How do you grip a patch of protein that is greasy in the middle and charged around the edge? That is the problem posed by this site on a bacterial DUF5615 domain-containing protein. Its helices present leucine, phenylalanine and valine beside acidic and basic side chains, so a binder has to cover the hydrophobic surface without stranding polar groups away from water. Our binder is a nanobody, whose variable loops are called CDR1, CDR2 and CDR3. However plausible they look, the structures and binding effects here are all computed, not measured.

The target sequence: MRFLIDAQLPIRLARLLREFGYDTIHTRELPAQNKTPDSTINLISLQDKRIVITKDSDFVNSFLASQKPYKLLLISTGNIKNSDLEALFVANLGAMVKLLDQHSYIEVSRDSITVHC

The starting nanobody: QVQLQESGGGLVQPGGSLRLSCAASGFTFSDSIMNWVRQAPGEGREWVSSILPGGDKTYYADSVKGRFTIARDNVKNTLYLLMDSLKSDDTAVYYCARQNPGGAGVGDPDTSWGQGTQVTVSS

A model of the two together, with the target as the first chain:
Amino acid sequence: MRFLIDAQLPIRLARLLREFGYDTIHTRELPAQNKTPDSTINLISLQDKRIVITKDSDFVNSFLASQKPYKLLLISTGNIKNSDLEALFVANLGAMVKLLDQHSYIEVSRDSITVHC
Amino acid sequence: QVQLQESGGGLVQPGGSLRLSCAASGFTFSDSIMNWVRQAPGEGREWVSSILPGGDKTYYADSVKGRFTIARDNVKNTLYLLMDSLKSDDTAVYYCARQNPGGAGVGDPDTSWGQGTQVTVSS
Repeated sequence: MRFLIDAQLPIRLARLLREFGYDTIHTRELPAQNKTPDSTINLISLQDKRIVITKDSDFVNSFLASQKPYKLLLISTGNIKNSDLEALFVANLGAMVKLLDQHSYIEVSRDSITVHC
Repeated sequence: QVQLQESGGGLVQPGGSLRLSCAASGFTFSDSIMNWVRQAPGEGREWVSSILPGGDKTYYADSVKGRFTIARDNVKNTLYLLMDSLKSDDTAVYYCARQNPGGAGVGDPDTSWGQGTQVTVSS
């Protein structure tokens, strides 16, 4: 299972997922870095089968209208410390991976995981 | 074969302290993410704390943050949980769990678990 993390989320989250053994890249690691267009993120996602992790609801609209990216994990925590975001992933990565094996779009808040499709 | 043996549980008064240990064998302990997970009577398993292989990154559930400390000794292949300021809500069986590489964490059915050690906090 492979991930692509959007620029609005910290690169240290990509490092954490790599420690768990998942092939993960962050948009800062791409040639255009933080200027990487959503269309490029969607293309990489489809070509490499990378689940996009983002706080940006524009990816939700693209997913529902055009089925891009490959799969979507939306973060809807609001403002969150980097350490608390990492703890959220450490606590819930098992459930997230299990759901993303069976589903294409999930949403993660501080309190819940919602399966959309 | 992966072996995990927890110890150090017992009966303690509220406000008391305990130190749990987990002896590990059958895998490269120093390369593994290690976890503590607990299960209270009649409830599901609750993630408590995790520690990365280097020992310099630790994570805690909100319910234990500031009270519990996770540590590892990569020479002795031992995981620790130092529990301070214990409350009745901390009463549970505590499990040591190994994170499989590329696995789904503590919810993964292939996660290796110990037998557990009982912690009871009662006045």

Residues are numbered sequentially along each chain, not by an antibody scheme, and every substitution is in the nanobody. Each mutant is compared with the working design, meaning the best so far. At the outset that is the starting nanobody, which cannot be placed on the target reliably enough to assign contacts.

Q: Y59 is a CDR2 tyrosine whose partners are so far unknown. If we make Y59K, do we lose predicted affinity?

A: Yes, predicted affinity falls. The mutant has no reliable placement either, so contacts cannot explain the result, though a flexible, charged chain may be a poor stand-in for an aromatic ring.

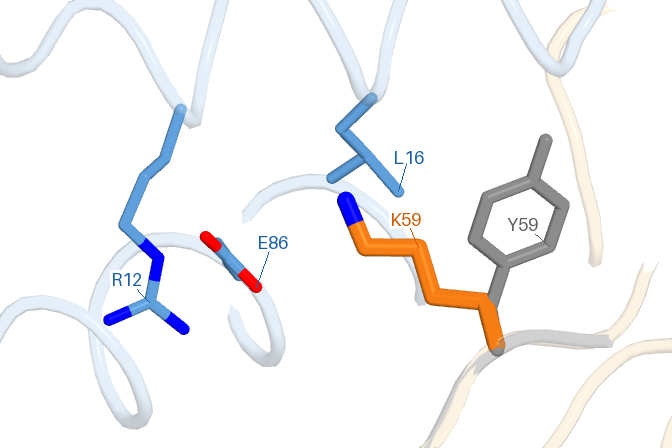
Y59K near target R12, L16 and E86, with the old binder laid onto the new pose, the old side chain in gray, the new one in orange and target residues in blue. These views use one predicted model apiece and draw its polar contacts as dashes; a bond that most other predictions lack is treated as absent in the text.

Q: S50, also in CDR2, has no assignable contacts. Does S50L leave the modelled affinity intact?

A: No, modelled affinity drops, and the binding geometry stays uncertain. Leucine may simply be too bulky for this serine's place.

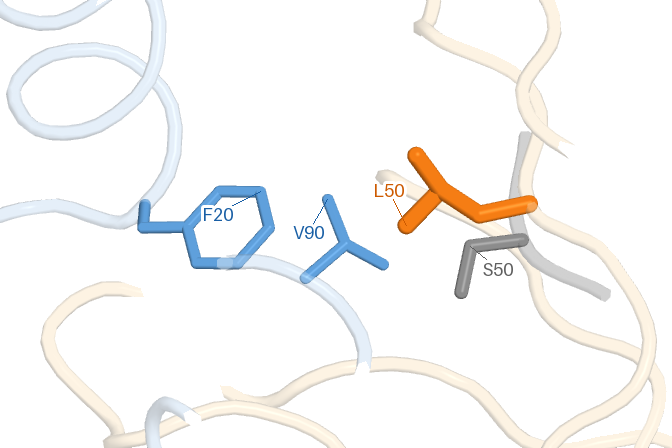
S50L, shown with target F20 and V90.

Q: A104 sits in CDR3, its partners likewise undefined. Can you tell me if A104Q compromises predicted binding?

A: Yes, predicted binding is compromised. With no trustworthy complex to inspect, we can only guess that the loop prefers something small here.

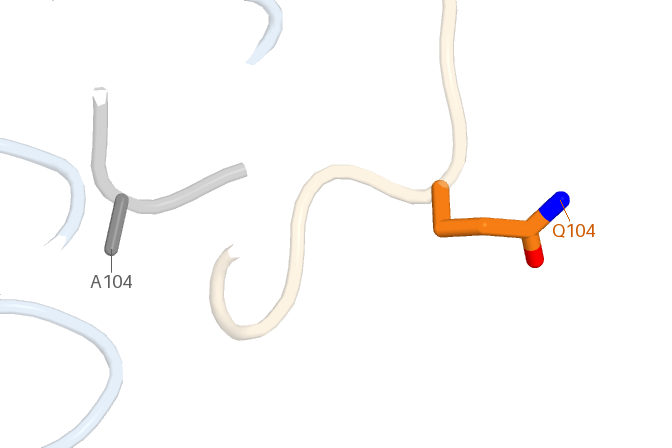
A104Q, with the old binder laid onto the new pose and no target residue near enough to draw.

Q: We cannot yet say what I33 in CDR1, or Q99 and G105 in CDR3, touch. If we make I33R/Q99L/G105Q, do we lose computed affinity?

A: Yes, computed affinity falls, and the starting nanobody remains the working design. The mutant's placement is unresolved, and no single substitution can be blamed.

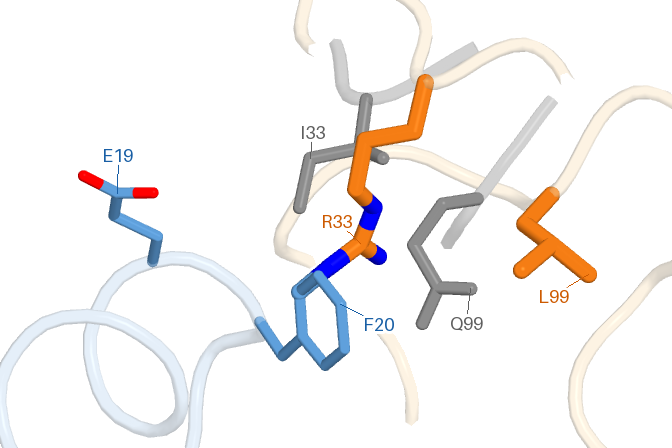
I33R/Q99L, shown with target E19 and F20.

Q: G107 is a CDR3 glycine with no established contacts. Does G107D leave the predicted affinity intact?

A: Predicted affinity actually increases, and G107D enters the working design. The nanobody now settles into a credible pose, with a backbone hydrogen bond linking D107 to target K98. Aspartate may help by restricting a flexible loop and bringing negative charge near that lysine.

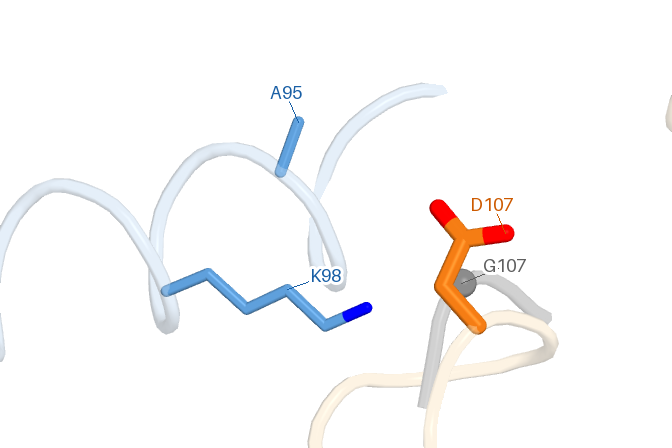
G107D, shown with target A95 and K98.

Q: In this pose, the backbone of CDR3's G103 hydrogen-bonds to target Y22. Does G103H compromise modelled binding?

A: Yes, modelled binding suffers, so the glycine stays. The complex becomes uncertain again. In this version of the loop, histidine may disturb the backbone shape that reaches target Y22.

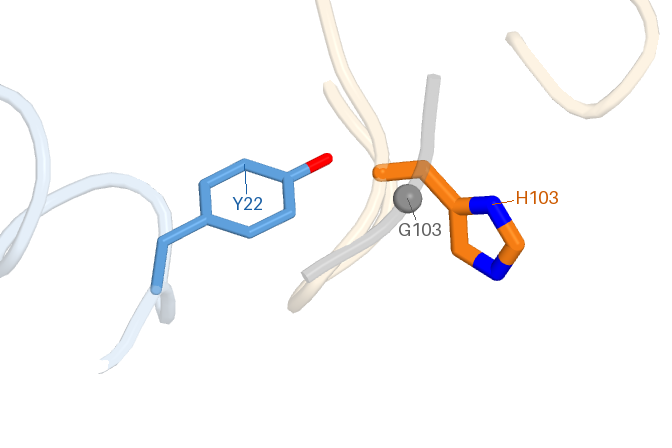
G103H, shown with target Y22.

Q: I33 rests against target E19 and F20, and A104 against target G94 and K98. Y59 lies across target L16, E86, A87 and V90, and hydrogen-bonds to that glutamate. If we make I33Y/Y59W/A104T, do we lose predicted affinity?

A: Yes, predicted affinity falls steeply, and no dependable pose survives. Each substitution enlarges a residue already pressed against the target, so crowding is a reasonable suspect, although we cannot tell where.

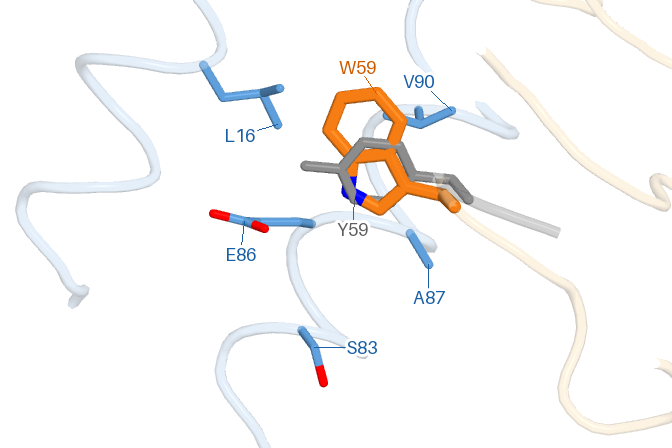
Y59W, shown with target L16, S83, E86, A87 and V90.

Q: N100 in CDR3 makes no lasting contact with the target. Does N100I leave the computed affinity intact?

A: Computed affinity actually rises, and N100I is carried forward. I100 only grazes target F20. Meanwhile the nanobody's G102 loses its backbone hydrogen bond to target Y22, and A104 eases away from target G94 and K98. These contacts hardly explain a gain; perhaps isoleucine favors a useful loop shape.

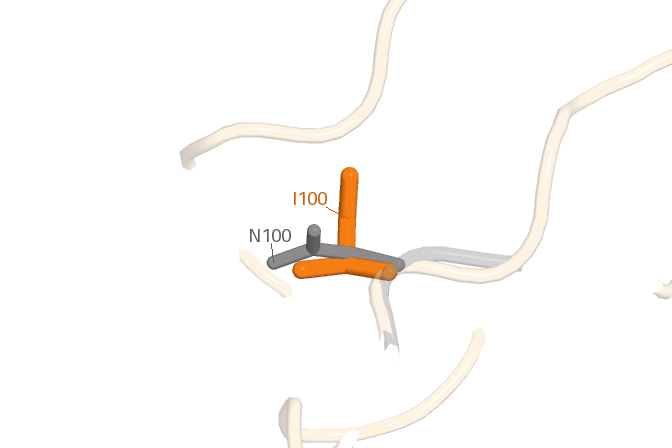
N100I, with no target residue near enough to draw.

Q: I33 leans on target E19 and F20, which L52 in CDR2 also brushes, while G102 in CDR3 hydrogen-bonds to target F20, backbone to backbone. Can you tell me if I33V/L52F/G102D compromises predicted binding?

A: Yes, predicted binding is badly compromised, and the nanobody can no longer be placed with confidence. Valine could thin the packing, phenylalanine could crowd it, or aspartate could distort the loop. This mutant does not separate those possibilities.

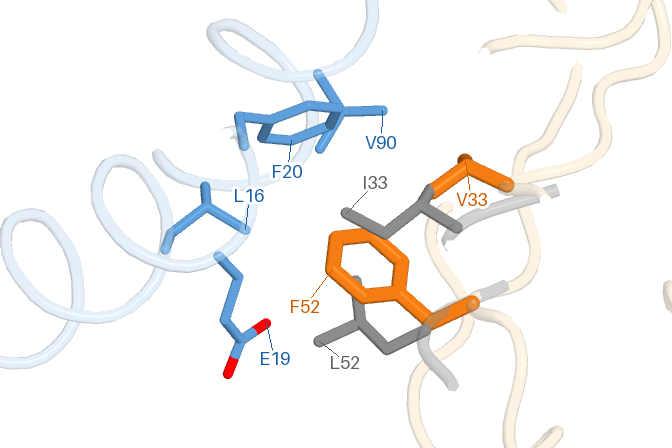
I33V/L52F, shown with target L16, E19, F20 and V90.

Q: Y59 still covers target L16, E86, A87 and V90, with its hydrogen bond to E86. If we make Y59V alone, do we lose modelled affinity?

A: Yes, modelled affinity falls sharply, and the pose becomes unreliable. Valine is hydrophobic, but it is probably too short to span this patch, and its side chain cannot form a hydrogen bond.

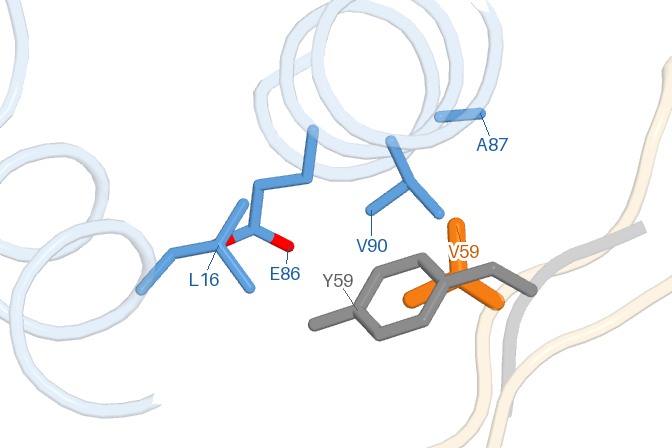
Y59V, shown with target L16, E86, A87 and V90.

Q: D107 now makes only glancing contact with target K98. Does D107E leave the predicted affinity intact?

A: Yes, predicted affinity is about the same, and the working design keeps D107. The longer glutamate reaches target K98 to form a salt bridge. The cost of shedding water and ordering flexible side chains may cancel that attraction.

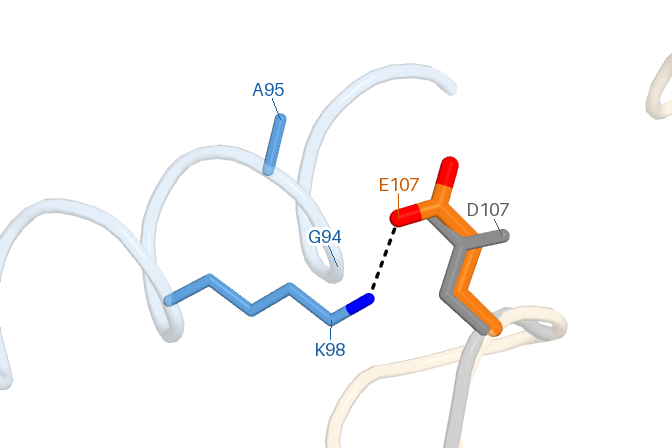
D107E, shown with target G94, A95 and K98.

Q: Within CDR3, the G103 backbone hydrogen-bonds to target Y22, A104 skims target Y22 and G94, and D108 has no consistent target partner. Does G103H/A104G/D108G compromise computed binding?

A: It doesn't; computed binding strengthens, and all three substitutions join the working design. The backbone hydrogen bond to target Y22 now comes from G104, while H103 touches that tyrosine lightly. G108 has no steady partner either, and I33 loses its packing against target E19. G103H was unfavorable alone in an earlier loop, so the new glycines, or the intervening N100I, may let CDR3 accommodate it.

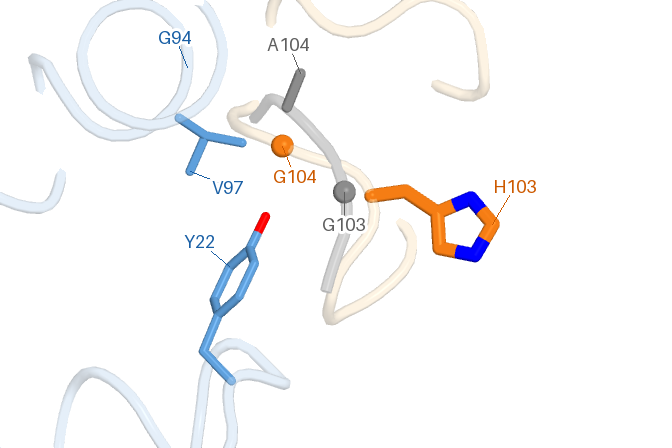
G103H/A104G, shown with target Y22, G94 and V97.

Q: P101 in CDR3 just reaches target F20 and G21. If we make P101E, do we lose predicted affinity?

A: No, predicted affinity is kept at about the same level, and P101 stays. E101 sits more firmly against target F20, but any benefit may be offset by losing proline's rigidity or by putting a charge beside a hydrophobic ring.

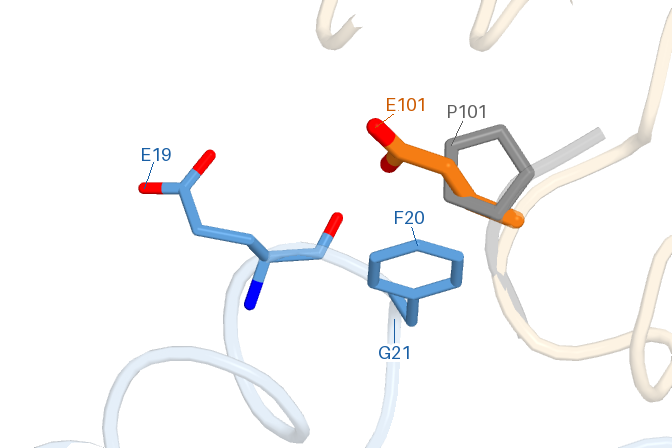
P101E, shown with target E19, F20 and G21.

Q: Q99, near the start of CDR3, lies against target F20. Does Q99F leave the modelled affinity intact?

A: No, modelled affinity drops a long way. F99 still meets target F20, and I33 even regains its packing against target E19, so the contacts do not account for the loss. Glutamine's slimmer, polar side chain may support the loop in a way that a ring cannot.

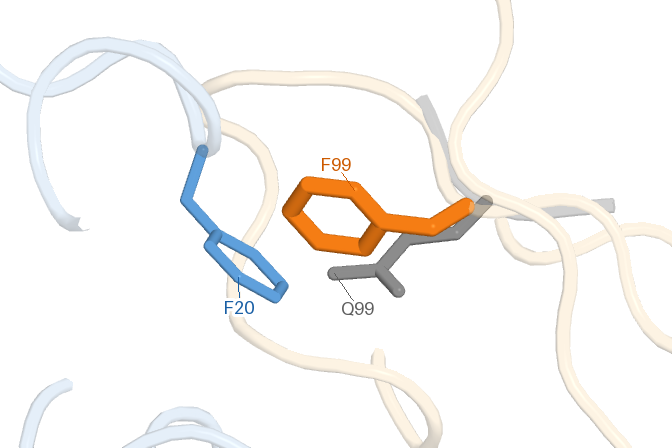
Q99F, shown with target F20.

Q: H103 has only a light touch on target Y22. Can you tell me if reverting it, with H103G, compromises predicted binding?

A: Yes, predicted binding is compromised, so H103 stays. G103 brushes target Y22 much as histidine does. This mutant isolates position 103 and shows that histidine helps in the current loop, possibly by limiting flexibility now that it has a glycine on each side.

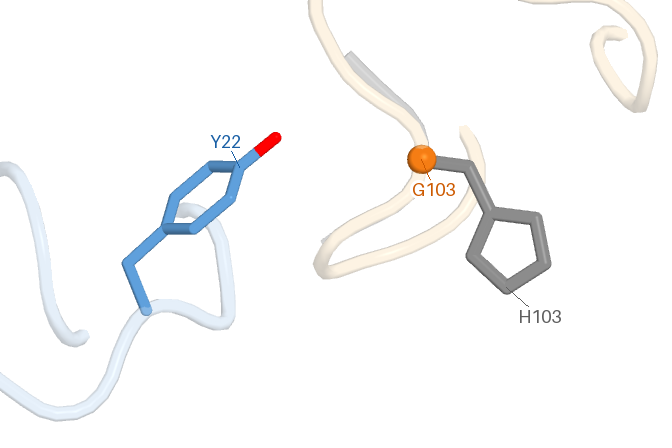
H103G, shown with target Y22.

Q: P53 in CDR2 has no persistent contact with the target. If we make P53A, do we lose computed affinity?

A: No, we gain computed affinity, and P53A joins the working design. A53 does not engage the target either, but over in CDR3, D107 now nestles against target G94 and hydrogen-bonds to the backbone of target G94 and A95. The effect looks indirect: releasing proline's constraint may let the nanobody seat itself a little differently.

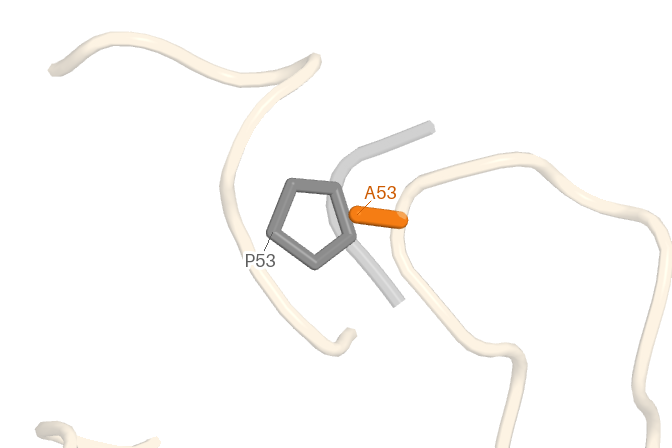
P53A, with no target residue near enough to draw.

Q: Y59 spans target L16, E86, A87 and V90 and hydrogen-bonds to E86. Does Y59F, which removes only the hydroxyl, leave the predicted affinity intact?

A: No, predicted affinity drops heavily, and Y59 stays. F59 still covers target L16, E86 and V90, but the hydrogen bond and the contact with target A87 are gone. The nanobody's L52 also shifts from target L16 to F20. The hydroxyl probably both satisfies the glutamate and holds the ring in position.

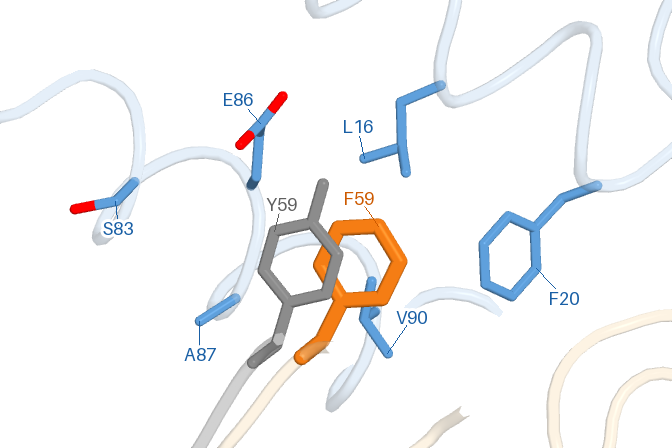
Y59F, shown with target L16, F20, S83, E86, A87 and V90.

The best design overall carries P53A/N100I/G103H/A104G/G107D/D108G. It is predicted to bind far better than the starting nanobody, and its interface is modelled with confidence.

Its sequence: QVQLQESGGGLVQPGGSLRLSCAASGFTFSDSIMNWVRQAPGEGREWVSSILAGGDKTYYADSVKGRFTIARDNVKNTLYLLMDSLKSDDTAVYYCARQIPGHGGVDGPDTSWGQGTQVTVSS

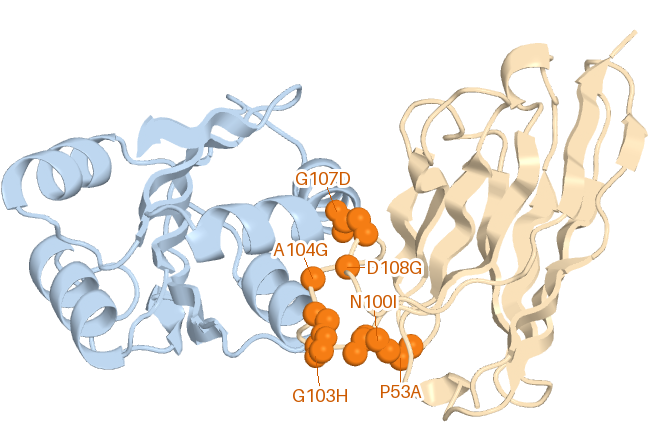
The final complex, with the target in pale blue, the nanobody in pale orange and the side chains that differ from the start as orange spheres.

So what does this target want from a binder? Most clearly, the predictions favor tyrosine at nanobody position 59, with a ring to cover target L16, A87 and V90 and a hydroxyl for target E86. Lysine, valine and even phenylalanine all fare worse. Hydrophobic side chains extend the modelled interface, with framework W47 on target V90 and A91, L52 on target L16, and I33 on target E19 and F20. Q99 also meets target F20, and glutamine is strongly preferred to phenylalanine there.

In CDR3, the predictions favor small residues that present their backbone: G102 hydrogen-bonds to target F20 and Y22, and G104 to target Y22. They also favor an acidic residue at 107, near target G94, A95 and K98, with aspartate and glutamate about equal where compared. A53, I100 and H103 help while making little or no contact, though histidine does so only in the remodelled loop.

At the rim, framework K65 forms a modelled salt bridge with target D84. The nanobody's K57 and D62 sit near like charges, target R12 and D84 respectively, but no mutant tests these pairings.

The predictions argue against extra bulk at nanobody positions 50, 99 and 104, and against enlarging several packed residues at once. They favor keeping the tyrosine and its hydrogen bond, and judging each loop substitution in the company of its neighbors.